Student: A valine juts from a loop of the target, ringed by binder side chains in the starting model. The target is a response regulator receiver from an Oxalobacteraceae transcriptional regulatory protein.

Its sequence is: MDEPAILVVDDSVDDIETVHVAASRAGVTLPIISVLDADAALRRLDGAAAGTFAFMLLDFNLPGVDGLTFLRQVRQHPVHARLPVVVLTASVNPRDRAAFLAAGADAFHVKTVRLEECLATLTAIFKHWPAPVAAS

The starting minibinder is: SNGVLTPEEKEAYRRQRAYLRSVLNPDGSISESDLNKVIDFLKKEGLVGDDFTPSLDELPVFVRTQVRRFQIQLEQN

Predicted starting complex, target first:
């Protein structure tokens, strides 16, 4: 059984690189698979068995497909409906937090403007979510 | 907080973004001779803590990300 990967859905190459730096600093050894939009994310999910991904890190501000619509598609996926989804977004609107949690996000975090705080948030995400016991 | 920006905060973000963009080479790297100036700037502006010690490979990633964070905040306000 191959170890699970982390699926990163984010249209920003720089944000994806920051995720890699934070994962390295947090001692994460799991593979990171990054896709730039919701269609690419769905293709990865459609081609993957249950347990392929430990969790998804989802940027709310995706081009094209509304992020809330995409989350609902994940929650209706025949194989991956229970995939942990951690939202990471620049929005500070409390309605966005409430809407994503109601749609089934497992966590909601804000991309803060201060770099050190952003790195601390990513570190906390990486220390919590890649746990191999998520199958229970 | 990343809520509504005052005019003073908007102007600070514009200035900080402009400086950080100016130290990025076209390929997104930072010249080795600029590394300490950029680190000192980030500390002075309160964007990182006084203990911030990025590796050579990490600093350009952090600067590009910081520029993007400023851009998003300015666009939302």
């Amino acid at each position: 059984m191959d170890e699970p990967a982390i699926l990163v859905v984010d249209d920003s190459v720089d944000d994806i690189e920051t995720v890699h730096v934070a994962a390295s600093r947090a001692g994460v050894t799991l593979p990171i698979i990054s896709v730039l939009d919701a269609d690419a994310a769905l293709r990865r999910l459609d081609g993957a068995a249950a347990g392929t991904f430990a969790f998804m890190l989802l940027d709310f501000n995706l081009p094209g497909v509304d992020g809330l619509t995409f989350l609902r598609q994940v929650r209706q996926h025949p194989v991956h409906a229970r995939l942990p989804v951690v939202v990471l977004t620049a929005s500070v609107n409390p309605r966005d937090r409430a809407a994503f949690l109601a749609a089934g996000a497992d966590a909601f975090h804000v991309k803060t403007v201060r770099l050190e705080e952003c790195l601390a948030t990513l570190t906390a995400i990486f220390k919590h979510w890649p746990a191999p016991v998520a199958a229970s | 907080s990343n809520g509504v920006l005052t005019p003073e905060e908007k102007e600070a973000y514009r200035r900080q973004r402009a400086y950080l963009r100016s130290v990025l080479n076209p390929d997104g790297s930072i010249s080795e001779s600029d590394l300490n100036k950029v680190i000192d700037f980030l500390k002075k502006e309160g964007l990182v803590g006084d203990d911030f010690t990025p590796s050579l490979d990490e600093l350009p990633v952090f600067v590009r990300t910081q520029v993007r964070r400023f851009q998003i905040q300015l666009e939302q306000n």

How do they meet?

Tutor: The binder's third helix runs past that valine, Val113, and across the target's nonpolar Val21, Leu115 and Leu119 and acidic Asp11, Asp14, Asp15 and Glu17. A binder loop follows the target's Leu115 and Glu116. Every structure and outcome here is computed, and none has been checked by experiment.

Student: Binder Thr65 hydrogen-bonds to the target's Thr18 and Asp14 backbone, while binder Ile72 grazes target Ala90. What does Thr65→Gly + Ile72→Glu do?

Tutor: Predicted binding is greatly improved, and this becomes the parent sequence. Gly65 gives up those hydrogen bonds, Glu72 rests against target Ala90 despite nearby negative charges, and binder Gln76 bonds to that alanine's backbone. A smaller residue at 65 may let the helix settle better, but neither mutation can be credited alone.

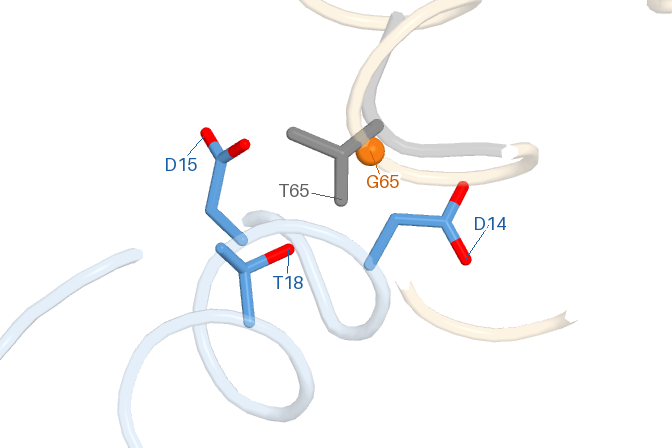
Thr65→Gly is shown with the old side chain gray, the new residue orange, and target Asp14, Asp15 and Thr18 blue. Here and below, any dashes link polar atoms that lie close in one sampled model; the text follows the consensus of the predictions, so the two can differ.

Student: Binder Arg68 pairs with target Asp11 and Asp15 and touches Ser12. What about Arg68→Lys + Glu72→Ile, which also replaces the glutamate beside target Ala90?

Tutor: The calculation disfavors it. Ile72 still meets Ala90, but Lys68 keeps only the salt bridge to Asp11. Arginine's broad charged tip probably spans neighboring carboxylates better than lysine's amine, though the reversal at 72 may also contribute.

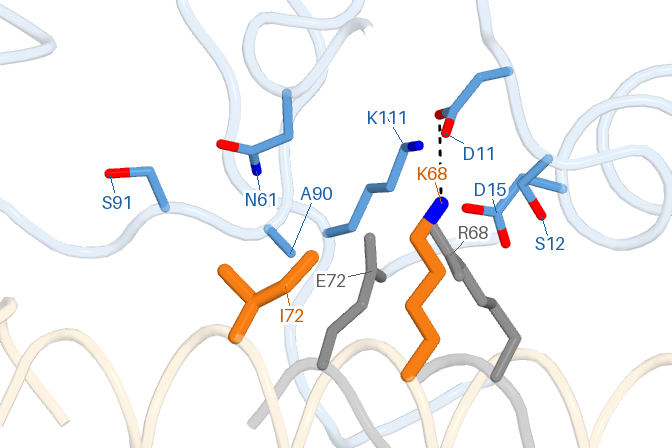
Arg68→Lys + Glu72→Ile appears among target Asp11, Ser12, Asp15, Ala90 and Lys111.

Student: Binder Arg64 forms salt bridges with target Asp14 and Glu17. How does Arg64→Trp fare?

Tutor: It is predicted to be severely damaging, and the binder can no longer be placed reliably. The likely cause is that a bulky, neutral ring cannot replace a flexible positive charge against this acidic surface.

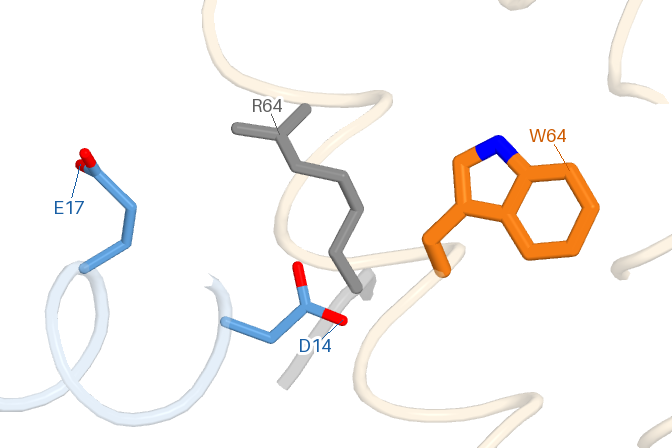
Arg64→Trp is drawn beside target Asp14 and Glu17.

Student: In Pro54→Ala + Gln66→Leu, the binder's loop proline only brushes target Arg25, and its glutamine hydrogen-bonds to the backbone of target Val113. What follows?

Tutor: This design is favored by the calculation and becomes the parent sequence. Leu66 lies against target Val113 and Leu115, while Ala54 remains at the fringe. Binder Val48 and Phe52 also gain contact with target Glu116. Leucine plausibly suits its nonpolar neighbors well enough to offset the lost hydrogen bond, although removing proline may help the loop adjust.

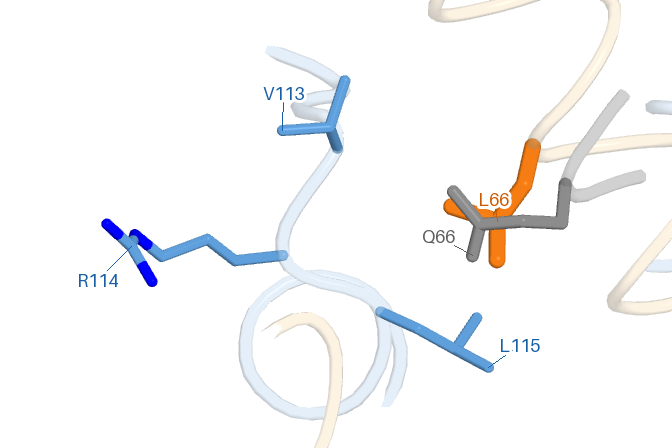
Gln66→Leu is shown with target Val113, Arg114 and Leu115.

Student: Binder Leu47 now touches target Val113 and shares a backbone hydrogen bond with target Leu115. And Leu47→Met?

Tutor: That is predicted to be advantageous, so it joins the parent sequence. Met47 leaves Val113, but its backbone bonds to the backbones of both target Leu115 and Glu116. An unbranched side chain may give the loop more freedom to align its main chain.

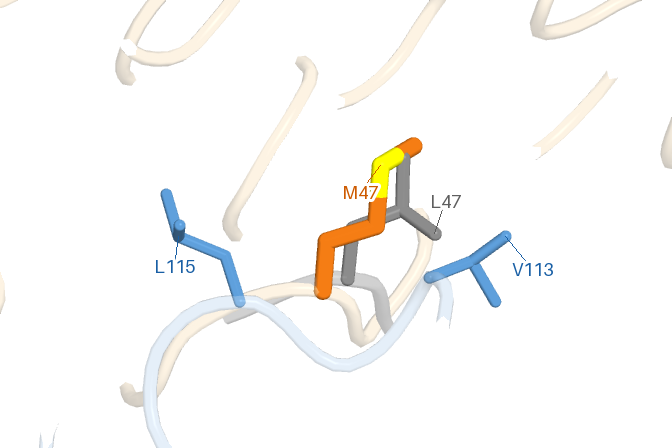
Leu47→Met appears next to target Val113 and Leu115.

Student: Binder Glu72 still rests on target Ala90. What if Glu72→Asp shortens it?

Tutor: Predicted binding is essentially unchanged, and the parent sequence keeps glutamate. Asp72 also reaches Ala90, which may be why either acid serves. Binder Arg68 loses its contacts with target Ser12 and Asp15 at no evident cost.

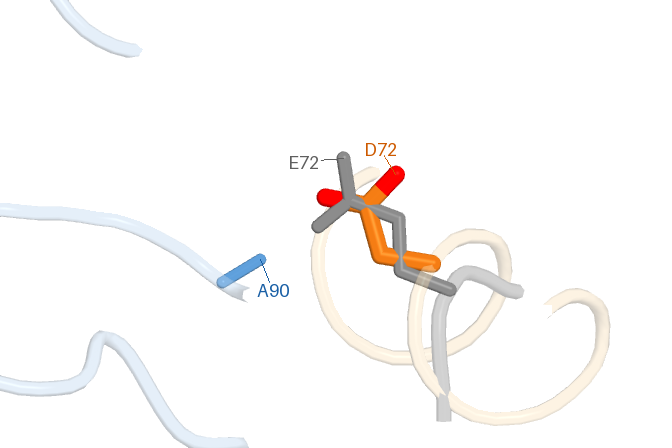
Glu72→Asp is drawn with target Ala90.

Student: Binder Phe62 sits among target Val21, Arg25, Leu115 and Leu119. What comes of Phe62→Glu?

Tutor: Predicted binding is sharply reduced, with no dependable arrangement of the complex. Glutamate could in principle pair with Arg25, but this patch is mostly hydrocarbon. Removing the ring and burying a charge there probably costs far more than such a pairing could return.

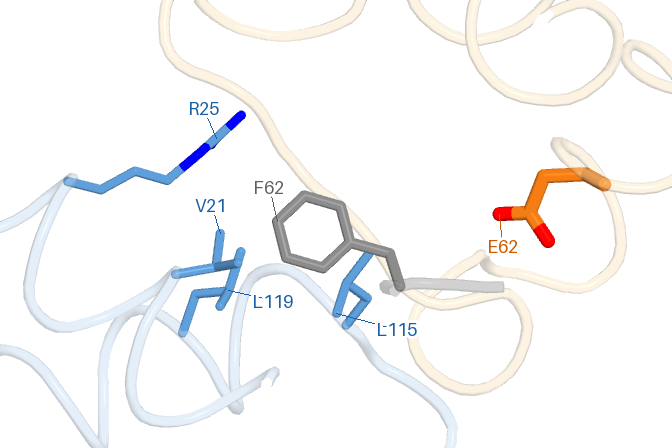
Phe62→Glu is overlaid on the parent sequence's pose, with target Val21, Arg25, Leu115 and Leu119.

Student: Binder Gln16 has no lasting contact with the target, and binder Gly65 skims target Asp15. How about Gln16→Arg + Gly65→Ala?

Tutor: The pair is predicted to be tolerated, without a gain, so it is not carried forward. Arg16 likewise finds no steady partner, and Ala65 only grazes target Asp14, Asp15 and Thr18. There seems to be room for a methyl group at 65, but little for it to do.

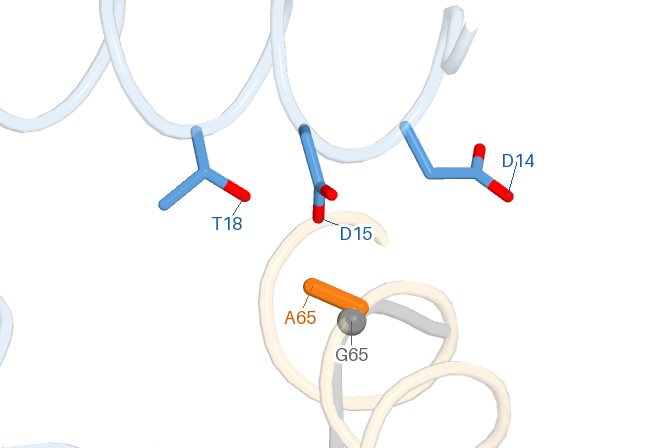
Gly65→Ala is shown near target Asp14, Asp15 and Thr18.

Student: Ala54→Leu + Glu72→Asp changes the binder residues that brush target Arg25 and rest on target Ala90. What is the result?

Tutor: The calculation strongly disfavors it. Leu54 still hardly reaches Arg25, and Asp72 lies near the like charge of target Asp15. Binder Val48, Val61 and Leu66 lose contact with target Glu116, Thr18 and Leu115, respectively. Since Asp72 alone is tolerated, suspicion falls on the larger residue at 54, or on the combination, for shifting the interface.

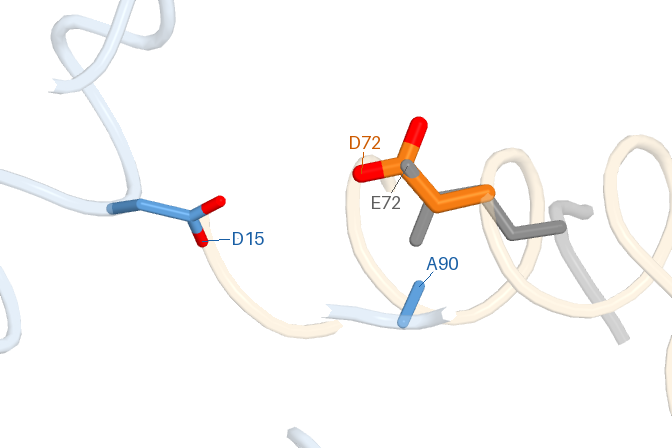
Glu72→Asp appears with target Asp15 and Ala90.

Student: Binder Glu58 touches target Val21 and pairs with Arg25, while binder Leu66 covers target Val113 and Leu115. What does Glu58→Leu + Leu66→Met give?

Tutor: Predicted binding is reduced. Leu58 keeps the contact with Val21 but cannot form the salt bridge, and Met66 retains only Leu115. The backbone of binder Thr53 also loses its hydrogen bond to Arg25. Either stripping that arginine of polar partners or loosening the fit around Val113 could explain the decline.

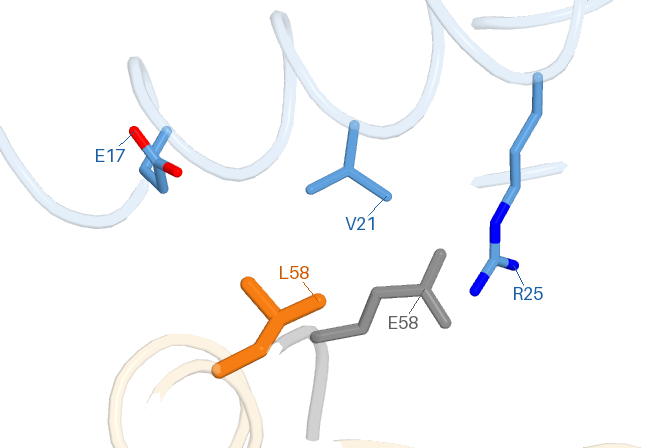
Glu58→Leu is drawn alongside target Glu17, Val21 and Arg25.

Student: Binder Tyr13 leans on target Val113 from the first helix, and binder Arg64 pairs with target Asp14. What about Tyr13→Met + Arg64→Tyr?

Tutor: This design is predicted to be highly damaging, and no trustworthy binding mode emerges. As with tryptophan, an aromatic ring at 64 removes the charge facing Asp14. That is a plausible shared cause, though losing Tyr13 may add to it.

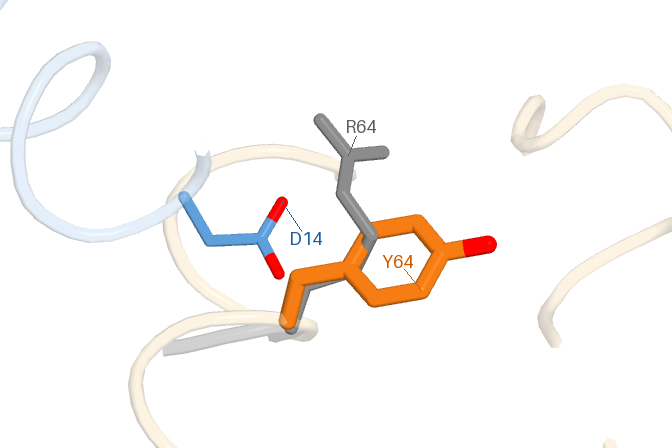
Arg64→Tyr is shown beside target Asp14.

Student: Binder Phe70 also lies against target Val113. How does Phe70→Leu compare?

Tutor: It is disfavored by the calculation. Leu70 still touches Val113, so the contacts alone do not explain the difference. Perhaps the broad ring covers the valine more completely.

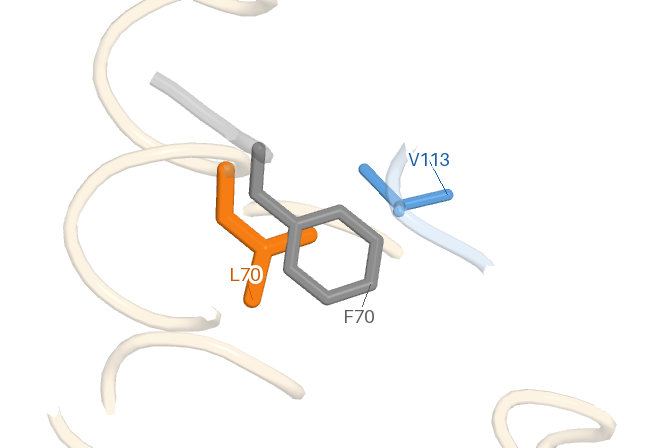
Phe70→Leu appears with target Val113.

Student: And Tyr13→Asn + Phe70→Met, which replaces both binder rings touching target Val113?

Tutor: Predicted binding is greatly reduced. Met70 stays on the valine, but Asn13 makes no steady contact, and binder Asp51 ends up near the like charge of target Glu116. The result suggests that Val113 is best enclosed by large aromatic side chains, although each mutation's share is unknown.

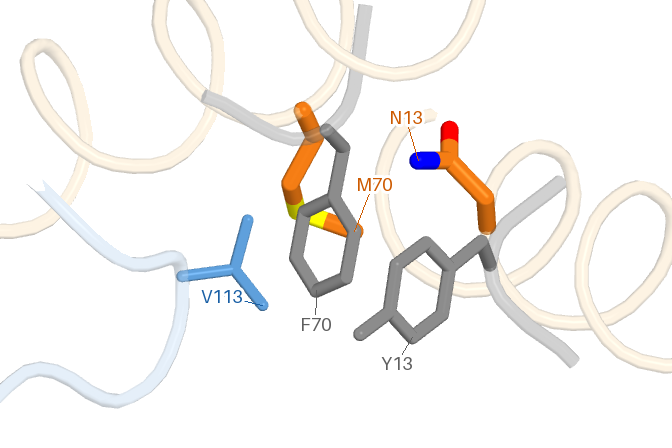
Tyr13→Asn + Phe70→Met is drawn around target Val113.

Student: Binder Phe52 contacts target Leu115 and Glu116. Binder Arg69 pairs with target Asp15 and lies along Lys111 and Thr112. What happens with Phe52→Gln + Arg69→Tyr?

Tutor: The calculation heavily disfavors this design and cannot dock it with confidence. Tyrosine removes a positive charge close to target Lys111, but also the salt bridge, while glutamine puts a polar group where a ring meets leucine. Either loss could be responsible.

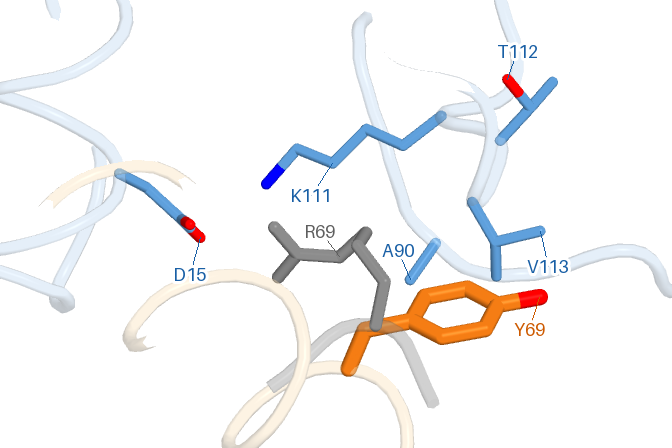
Arg69→Tyr is shown among target Asp15, Ala90, Lys111, Thr112 and Val113.

Student: What does Phe52→Leu do, changing only that binder ring against target Leu115 and Glu116?

Tutor: It is predicted to be very damaging. Leu52 makes only glancing contact with target Arg25, Leu115 and Leu119. Target Glu116 also loses its backbone bond with binder Met47 and its contact with binder Val48. Being nonpolar is apparently not enough here, and the ring's size and shape may brace the whole loop.

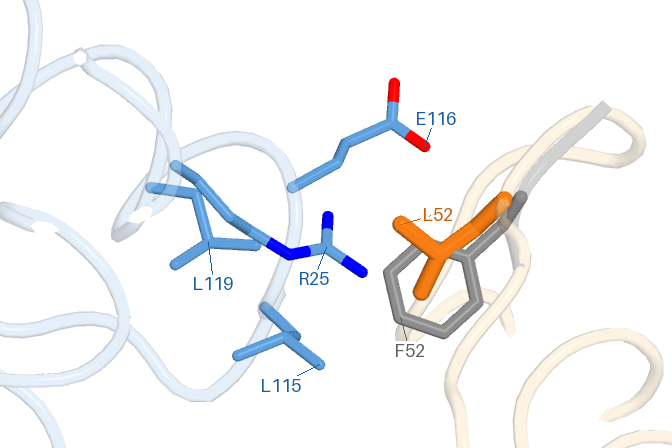
Phe52→Leu appears with target Arg25, Leu115, Glu116 and Leu119.

Student: With binder Phe70 on target Val113 and binder Glu72 on target Ala90, how does Phe70→Gly + Glu72→Met turn out?

Tutor: Predicted binding is much reduced, and the binder's position becomes uncertain. Glycine removes the side chain covering Val113 and tends to destabilize helices. That reading fits the milder loss with leucine at 70, but an effect of Met72 cannot be excluded.

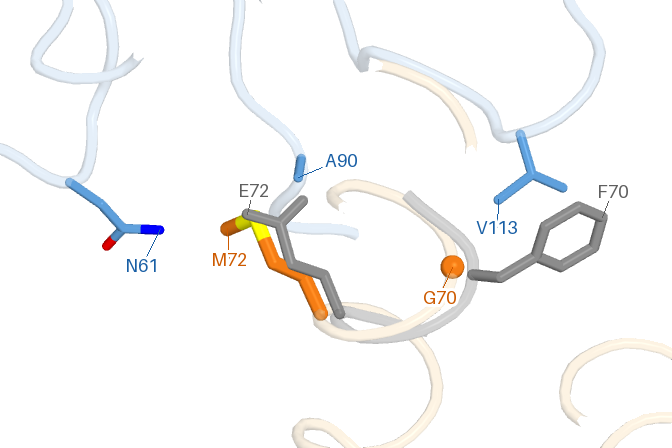
Phe70→Gly + Glu72→Met is drawn with target Asn61, Ala90 and Val113.

Student: Binder Ala54 lies just within reach of target Arg25. What does Ala54→Glu do?

Tutor: It is strongly disfavored by the calculation. Glu54 does form a salt bridge with Arg25, but that arginine loses its bond to the binder's Thr53 backbone. Binder Val61 and Leu66 also lose target Thr18 and Leu115, just as in the design with Leu54. A longer side chain here seems to displace the binder, outweighing the new charge pair.

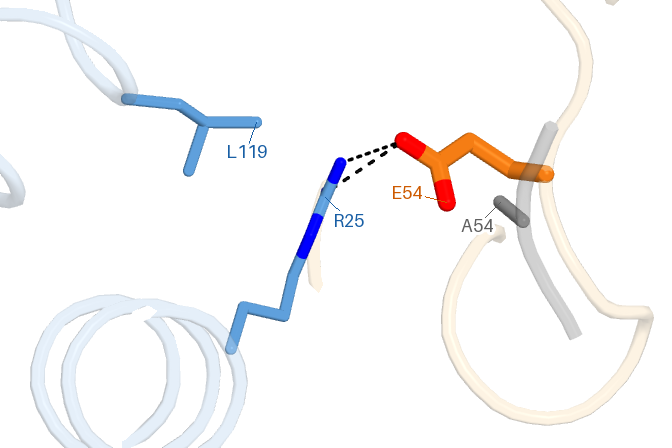
Ala54→Glu is shown near target Arg25 and Leu119.

Student: Which design comes out best overall?

Tutor: The one carrying Leu47→Met + Pro54→Ala + Thr65→Gly + Gln66→Leu + Ile72→Glu. Its predicted binding is greatly improved over the start, and its interface is modelled with confidence.

Its sequence is: SNGVLTPEEKEAYRRQRAYLRSVLNPDGSISESDLNKVIDFLKKEGMVGDDFTASLDELPVFVRGLVRRFQEQLEQN

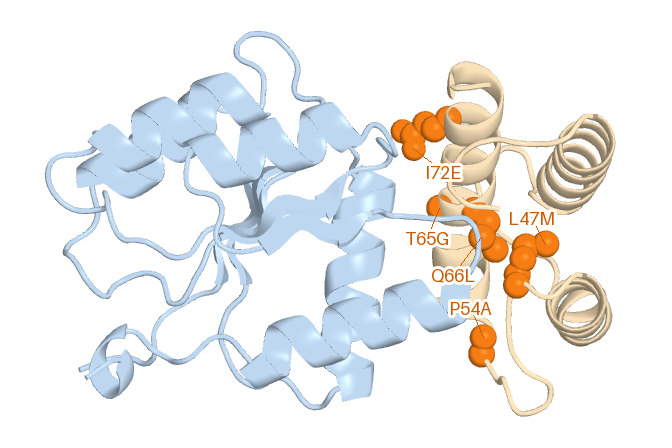
The whole final complex is shown with the target pale blue, the binder pale orange, and side chains that differ from the start as orange spheres.

Student: So what does this target want from a binder?

Tutor: The predictions favor a nonpolar center with matching charges around it. In the center, binder Phe62 sits among target Val21, Leu115 and Leu119, and binder Tyr13, Leu66 and Phe70 enclose target Val113. The binder loop does best with Phe52 against target Leu115 and Glu116, and Met47 bonding to their backbones. At the edges, they favor binder arginines at 64, 68 and 69 facing target Asp14 and Asp15, binder Glu58 facing target Arg25, and either acid at 72 beside target Ala90. Several of these preferences rest only on paired mutations.

The calculation also favors small residues at two binder positions, alanine at 54 and glycine or alanine at 65. It disfavors trimming the interface rings, putting an acid at 62, swapping the arginines at 64 or 69 for aromatics, and gaining a peripheral salt bridge at the expense of packing in the center.